# Mutating a minibinder against archemetzincin

The target is archemetzincin from a candidate division WOR-3 bacterium.

Target sequence: MPDKINLVSIGAIDDALLSYLKEELAKIFPSAVELGAVIPIPKNCFNPRRRQYYSPLILKELGKKKKSGEVILGIIDLDLYVEGLNFIFGQADLSNRTGIISLTRLREEFYGKEGKEKIFYKRALTEAVHELGHIFGLPHCRNPNCVMFFSNSILDTDRKGYSFCPACQKKISLSDD

Starting binder: DNFSPYSAEYERMINRLQEYKDNDDSKGYLELLEEFMIEAKEKGDEEKLDYLINQRVVFLRELYFGIYLN

All structures and binding effects here are computed, not measured.

## D50R

Binder Asp50, in helix 3, hydrogen-bonds to target Asn152. The model suggests that D50R leaves affinity lower than before. The mutant has no reliable pose, and the long, positive arginine may poorly replace a short acid. The starting design remains the reference.

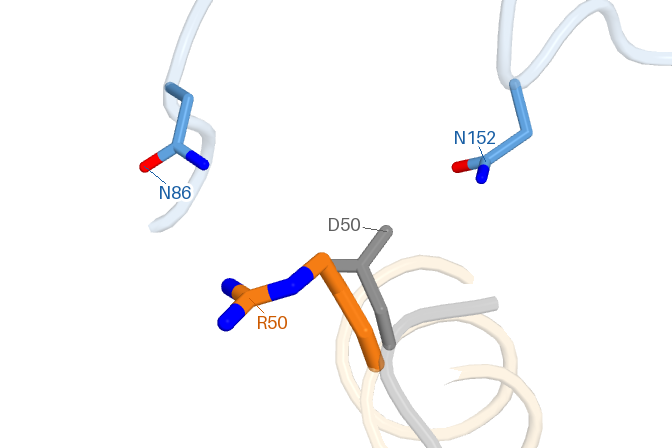
D50R near target Asn86 and Asn152, with the old side chain gray, the new one orange and target residues blue. Throughout, dashed lines are the polar contacts of just the one model drawn; the text counts only contacts that most of the models share.

## Y10L and Y51P

Binder Tyr10 (helix 1) rests on target Phe149, and Tyr51 (helix 3) on target Phe150 and Asn152. With Y10L and Y51P, predicted binding gets much worse, and placement is uncertain. Both aromatic rings are gone, and proline probably disrupts the helix.

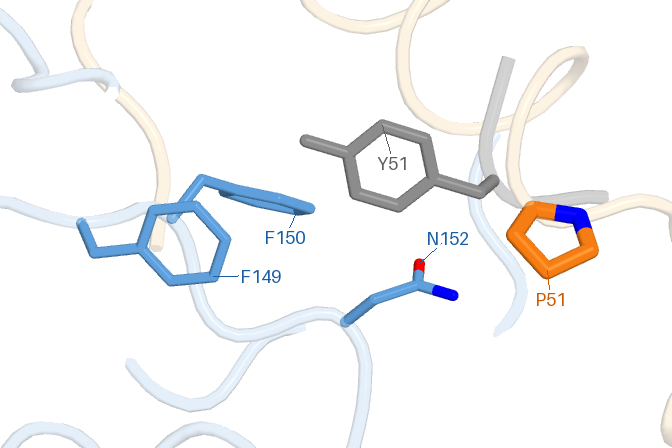
Y51P near target Phe149, Phe150 and Asn152.

## Y6E and I67M

Binder Tyr6 (helix 1) contacts target Pro144 and Arg159, while Ile67, in the binder's strand, lies against target Gln91. Y6E with I67M sharply weakens predicted affinity. No dependable pose emerges. Losing either the ring or the strand-favoring isoleucine could be responsible.

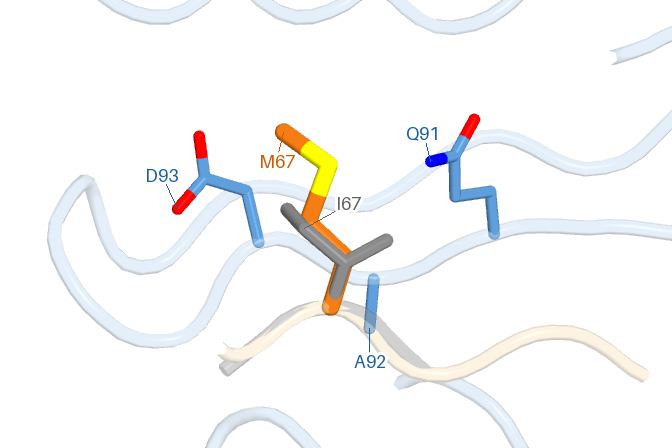
I67M near target Gln91, Ala92 and Asp93.

## Y68S and L69V

In the binder's strand, Tyr68 pairs with the backbone of target Ala92 and touches His134 and Pro139. Binder Leu69 meets target Val82, Leu85 and Gln91, and its backbone hydrogen-bonds to His140. Introducing Y68S and L69V greatly decreases computed affinity. The model cannot settle on a pose, perhaps because the smaller side chains bury too little surface.

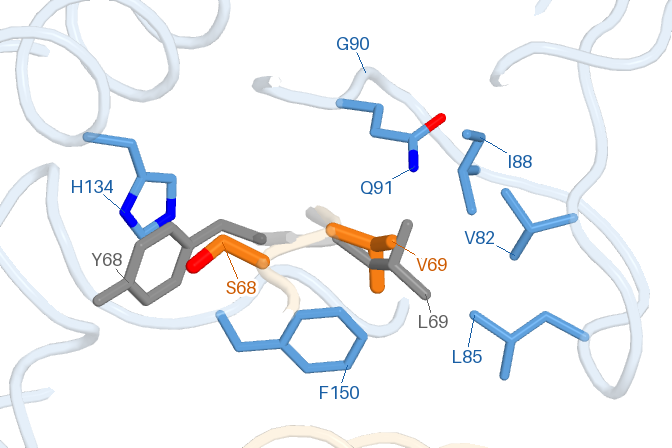
Y68S and L69V near target Val82, Leu85, Ile88, Gln91 and His134.

## Y51R and N70V

Binder Tyr51 touches target Phe150 and Asn152. The binder's terminal Asn70 nestles against target Ile88, Phe89 and Phe150, hydrogen-bonding to Phe89, Gly90, His130 and Ser151. The Y51R/N70V mutant is predicted to bind far worse, with no trustworthy pose. Valine cannot make side-chain hydrogen bonds, though losing Tyr51 may matter too.

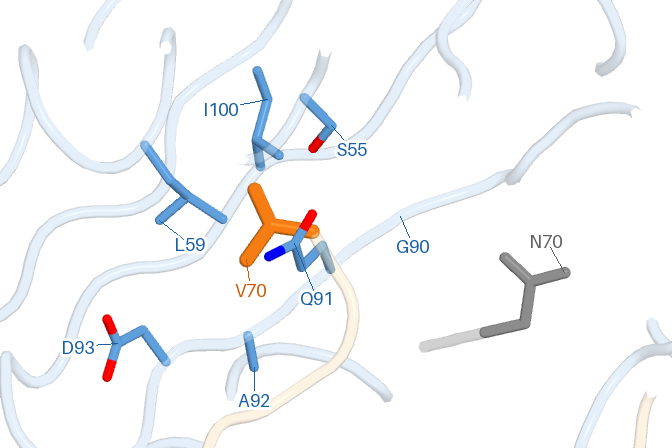
N70V, laid onto the earlier design's pose, near target Gly90, Gln91, Ala92 and Asp93.

## Y6F and E19D

Binder Tyr6 touches target Pro144 and Arg159, while Glu19, also in helix 1, has no steady partner. The model suggests that Y6F with E19D raises affinity. Phe6 keeps the Arg159 contact, and Asp19 forms a salt bridge with target Arg142. Binder Pro5 gains target Leu155 and Arg159, and Tyr10 bonds to target Asp156, although Leu69 loses its hydrogen bond. Helix 1 seems better seated, and this mutant becomes the reference.

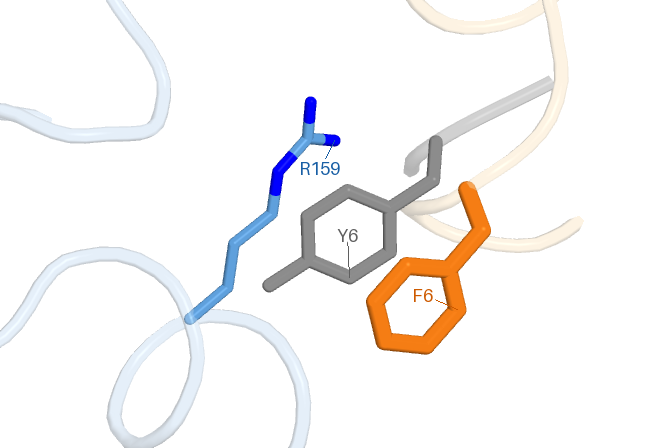
Y6F near target Arg159, with the old binder laid onto the new pose.

## D50S

Binder Asp50 now only grazes target Asn86. With D50S, predicted binding gets much worse. Ser50 has no steady contact, and Leu69 regains its bond to target His140, so contacts do not explain the drop. Since arginine also fared poorly, the negative charge may matter.

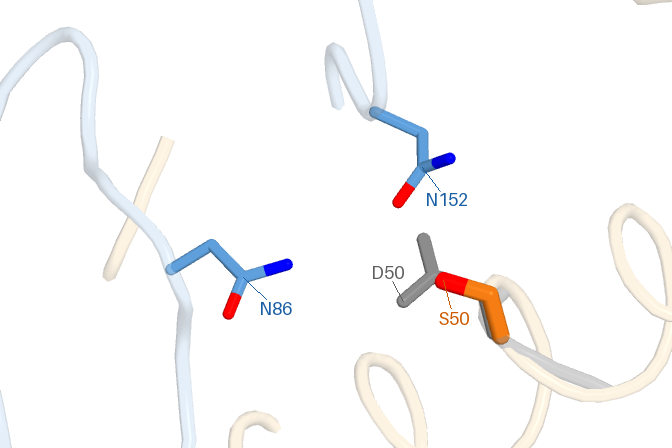
D50S near target Asn86 and Asn152.

## F6Q and I67N

Binder Phe6 touches target Arg159, and Ile67 touches target Gln91. F6Q with I67N greatly weakens computed affinity. Gln6 still meets Arg159 and Asn67 hydrogen-bonds to Gln91, but binder Pro5 and Tyr10 lose their recently gained contacts. Polar side chains may replace hydrophobic packing poorly at either site.

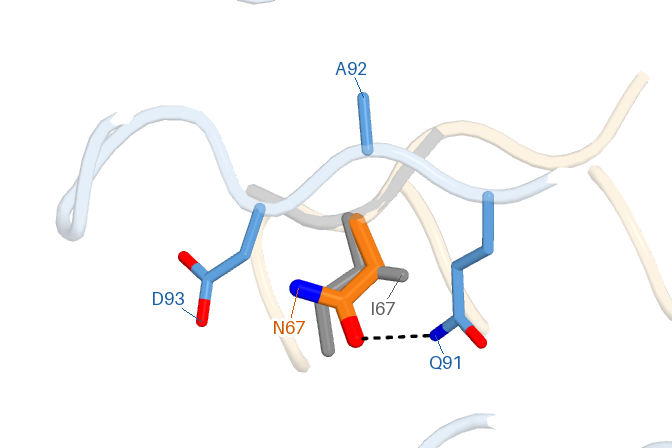
I67N near target Gln91, Ala92 and Asp93.

## Q18F

Binder Gln18, in helix 1, leans on target Arg142. Introducing Q18F increases predicted affinity. Phe18 spreads across target His140, Cys141 and Arg142, and its backbone hydrogen-bonds to Arg142. The ring's broad coverage apparently outweighs the lost contacts of binder Ile14 with target Phe149 and binder Glu62 with His140. This mutant becomes the reference.

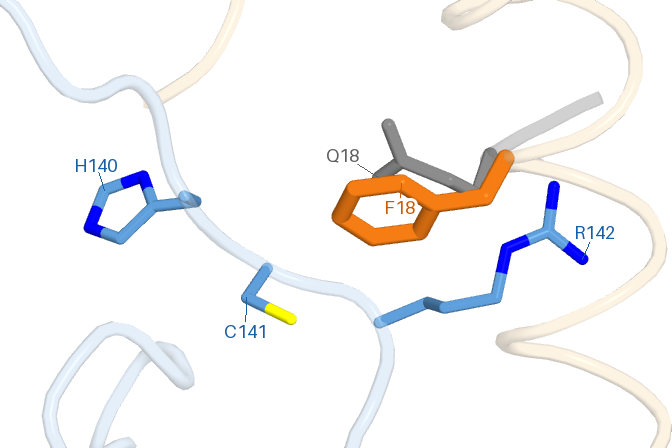
Q18F near target His140, Cys141 and Arg142.

## E11Q and I53K

Binder Glu11 (helix 1) forms a salt bridge with target Arg159, while Ile53 (helix 3) has no steady partner. The E11Q/I53K mutant is expected to bind better and becomes the reference. Gln11 settles against target Pro144, binder Ile14 recovers target Phe149, and Lys53 makes no lasting contact. Closer helix 1 packing or a more polar surface at position 53 could account for the gain.

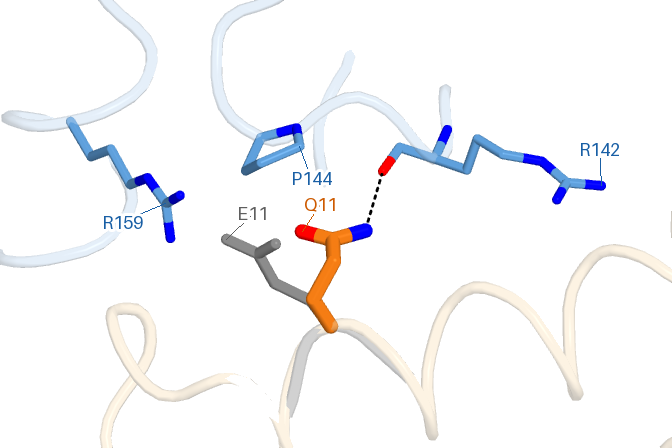
E11Q near target Arg142, Pro144 and Arg159.

## S7E and Q55L

Binder Ser7 (helix 1) has no regular contact, and Gln55 (helix 3) lies on target Phe150. The model suggests that S7E with Q55L leaves affinity higher. Glu7 forms a salt bridge with target Arg159, which now meets binder Phe3 instead of Pro5 and Phe6. Binder Tyr10 leaves target Phe149. Leu55 stays on Phe150, plausibly a better match for that nonpolar ring. This mutant becomes the reference.

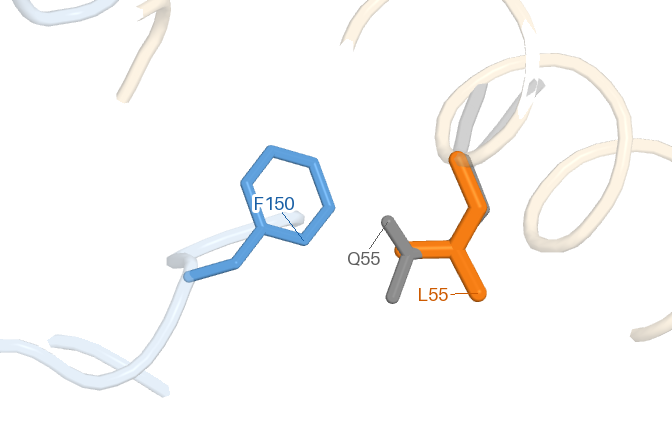
Q55L near target Phe150.

## E7G

Binder Glu7 pairs with target Arg159. With E7G, predicted binding stays about where it was, and the reference is kept. The salt bridge disappears, as does the contact of binder Ile14 with target Phe149. The bridge seems dispensable, which points to Leu55 as the likelier source of the previous gain.

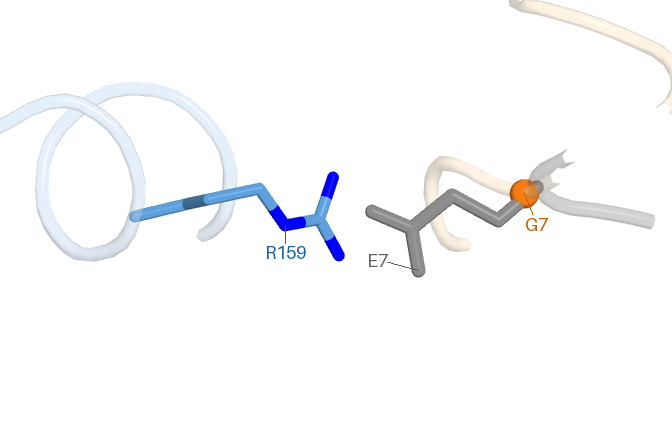
E7G near target Arg159.

## L55Q and I67L

Binder Leu55 rests on target Phe150, and Ile67 on target Gln91 and Asp93. L55Q with I67L sharply weakens modelled affinity. Gln55 keeps Phe150, but Leu67 retains only Asp93. Binder Tyr68 loses target Pro139, and Leu69 trades target Leu85 for Ile88. The strand may sit less well without β-branched isoleucine, though the reversion at position 55 could also contribute.

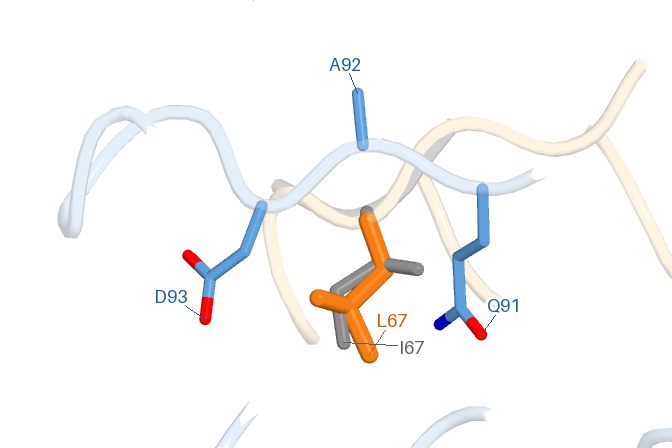
I67L near target Gln91, Ala92 and Asp93.

## R61K and G66K

Binder Arg61 (helix 3) forms a salt bridge with target Glu83, and loop residue Gly66 makes a backbone hydrogen bond with target Leu94. Introducing R61K and G66K leaves predicted affinity essentially unchanged, so neither is kept. Lys61 only brushes Glu83, suggesting that this bridge adds little. Lys66 preserves the backbone bond, which needs no particular side chain.

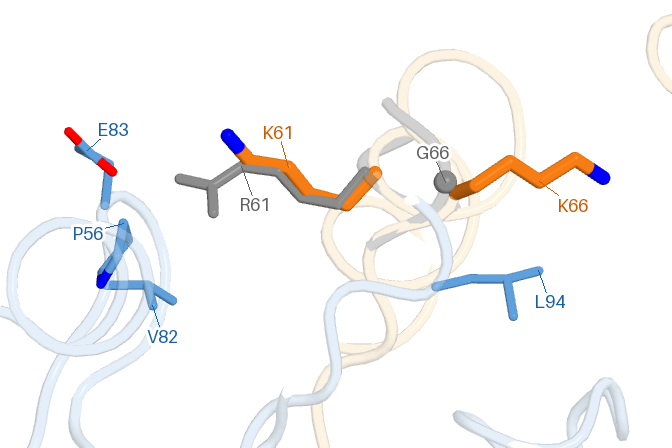
R61K and G66K near target Pro56, Val82, Glu83 and Leu94.

## E7Q and N70Y

Binder Glu7 pairs with target Arg159, and Asn70 holds its hydrogen-bond network with target Phe89, Gly90, His130 and Ser151. The E7Q/N70Y mutant is predicted to bind far worse. Gln7 scarcely reaches Arg159. Tyr70 extends to target Glu127, Glu131, Thr157 and Lys160, but binder Gly66 loses target Leu94 and Leu69 loses target Leu85. As position 7 tolerated glycine, the likelier cause is the bulky ring displacing the strand.

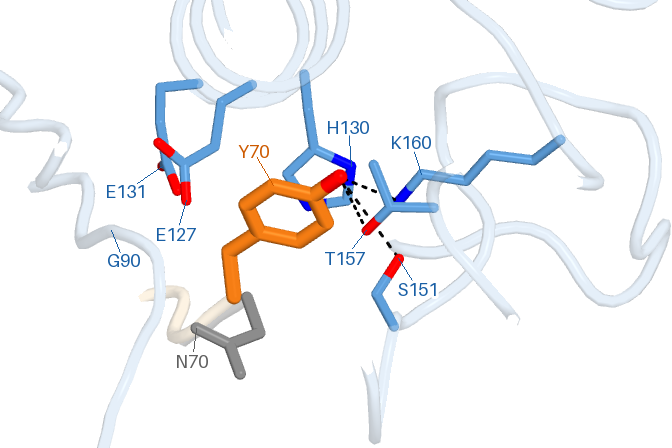
N70Y near target Gly90, Glu127, His130, Glu131, Ser151, Thr157 and Lys160.

## L69F

Binder Leu69 contacts target Val82, Leu85 and Gln91, with a backbone bond to His140. The model suggests that L69F leaves affinity about level, and the reference stands. Phe69 keeps those contacts and adds target Ile88, while binder Tyr68 loses target Pro139 and Phe3 loses target Arg159. This hydrophobic patch seems to accept a ring without rewarding it.

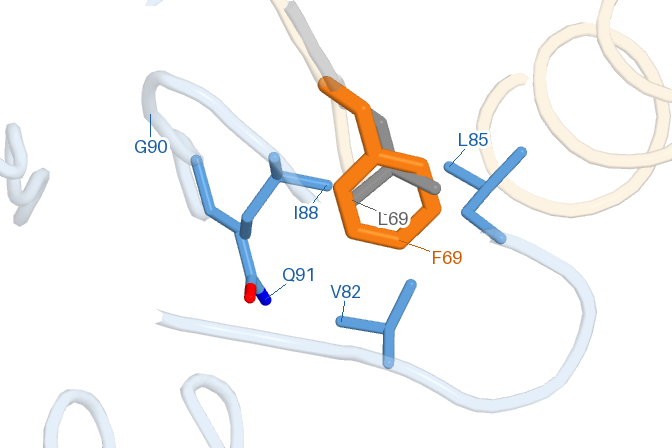
L69F near target Val82, Leu85, Ile88, Gly90 and Gln91.

## E7Q and R61L

Binder Glu7 and Arg61 form salt bridges with target Arg159 and Glu83, respectively. With E7Q and R61L, predicted binding stays roughly the same, and neither is kept. Gln7 has no steady partner, and Leu61 just skims target Val82. Both bridges again appear optional, which further implicates N70Y in the earlier drop.

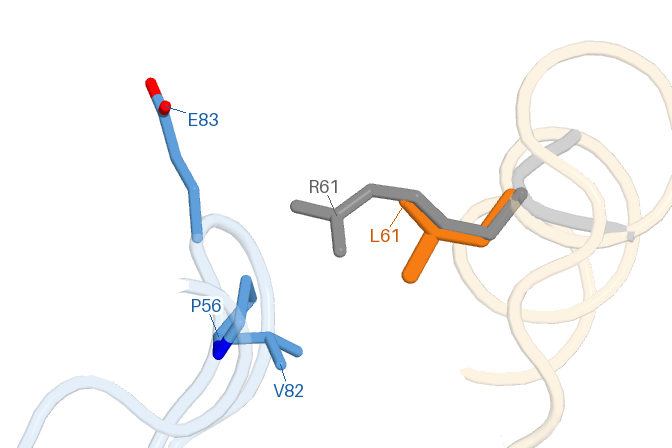
R61L near target Pro56, Val82 and Glu83.

## The best design

The best design carries Y6F, S7E, E11Q, Q18F, E19D, I53K and Q55L. It has a confidently modelled interface and is predicted to bind far better than the start.

Final binder: DNFSPFEAEYQRMINRLFDYKDNDDSKGYLELLEEFMIEAKEKGDEEKLDYLKNLRVVFLRELYFGIYLN

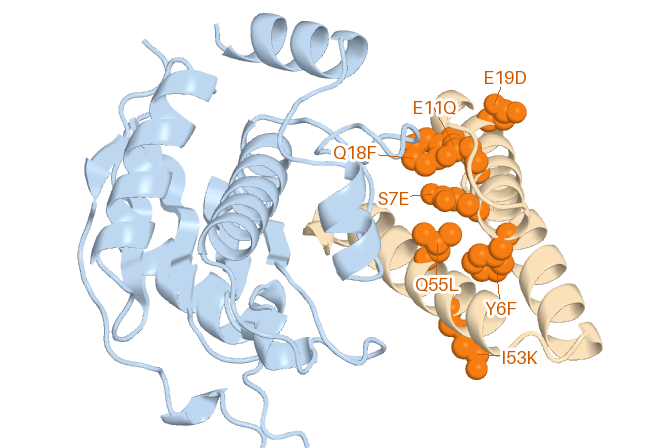
The final complex, with the target pale blue, the binder pale orange and mutated side chains as orange spheres.

## What this target wants

The predictions favor a short binder strand paired with the target around Ala92 and Leu94: isoleucine at 67, tyrosine at 68, leucine or phenylalanine at 69, and a compact, hydrogen-bonding asparagine at 70. In helix 1 they favor an aromatic ring at 18 over target His140 to Arg142, with Asp19 beside Arg142, Gln11 on Pro144 and probably a ring at 6. In helix 3 they favor leucine at 55 against target Phe150, along with Asp50 and Tyr51. The salt bridges from binder positions 7 and 61 appear expendable.

The predictions argue against replacing Asp50, Tyr51, Ile67 or Asn70, shrinking positions 68 and 69, or placing proline within helix 3. Apart from Asp50, these warnings rest on paired mutations, so individual blame remains uncertain.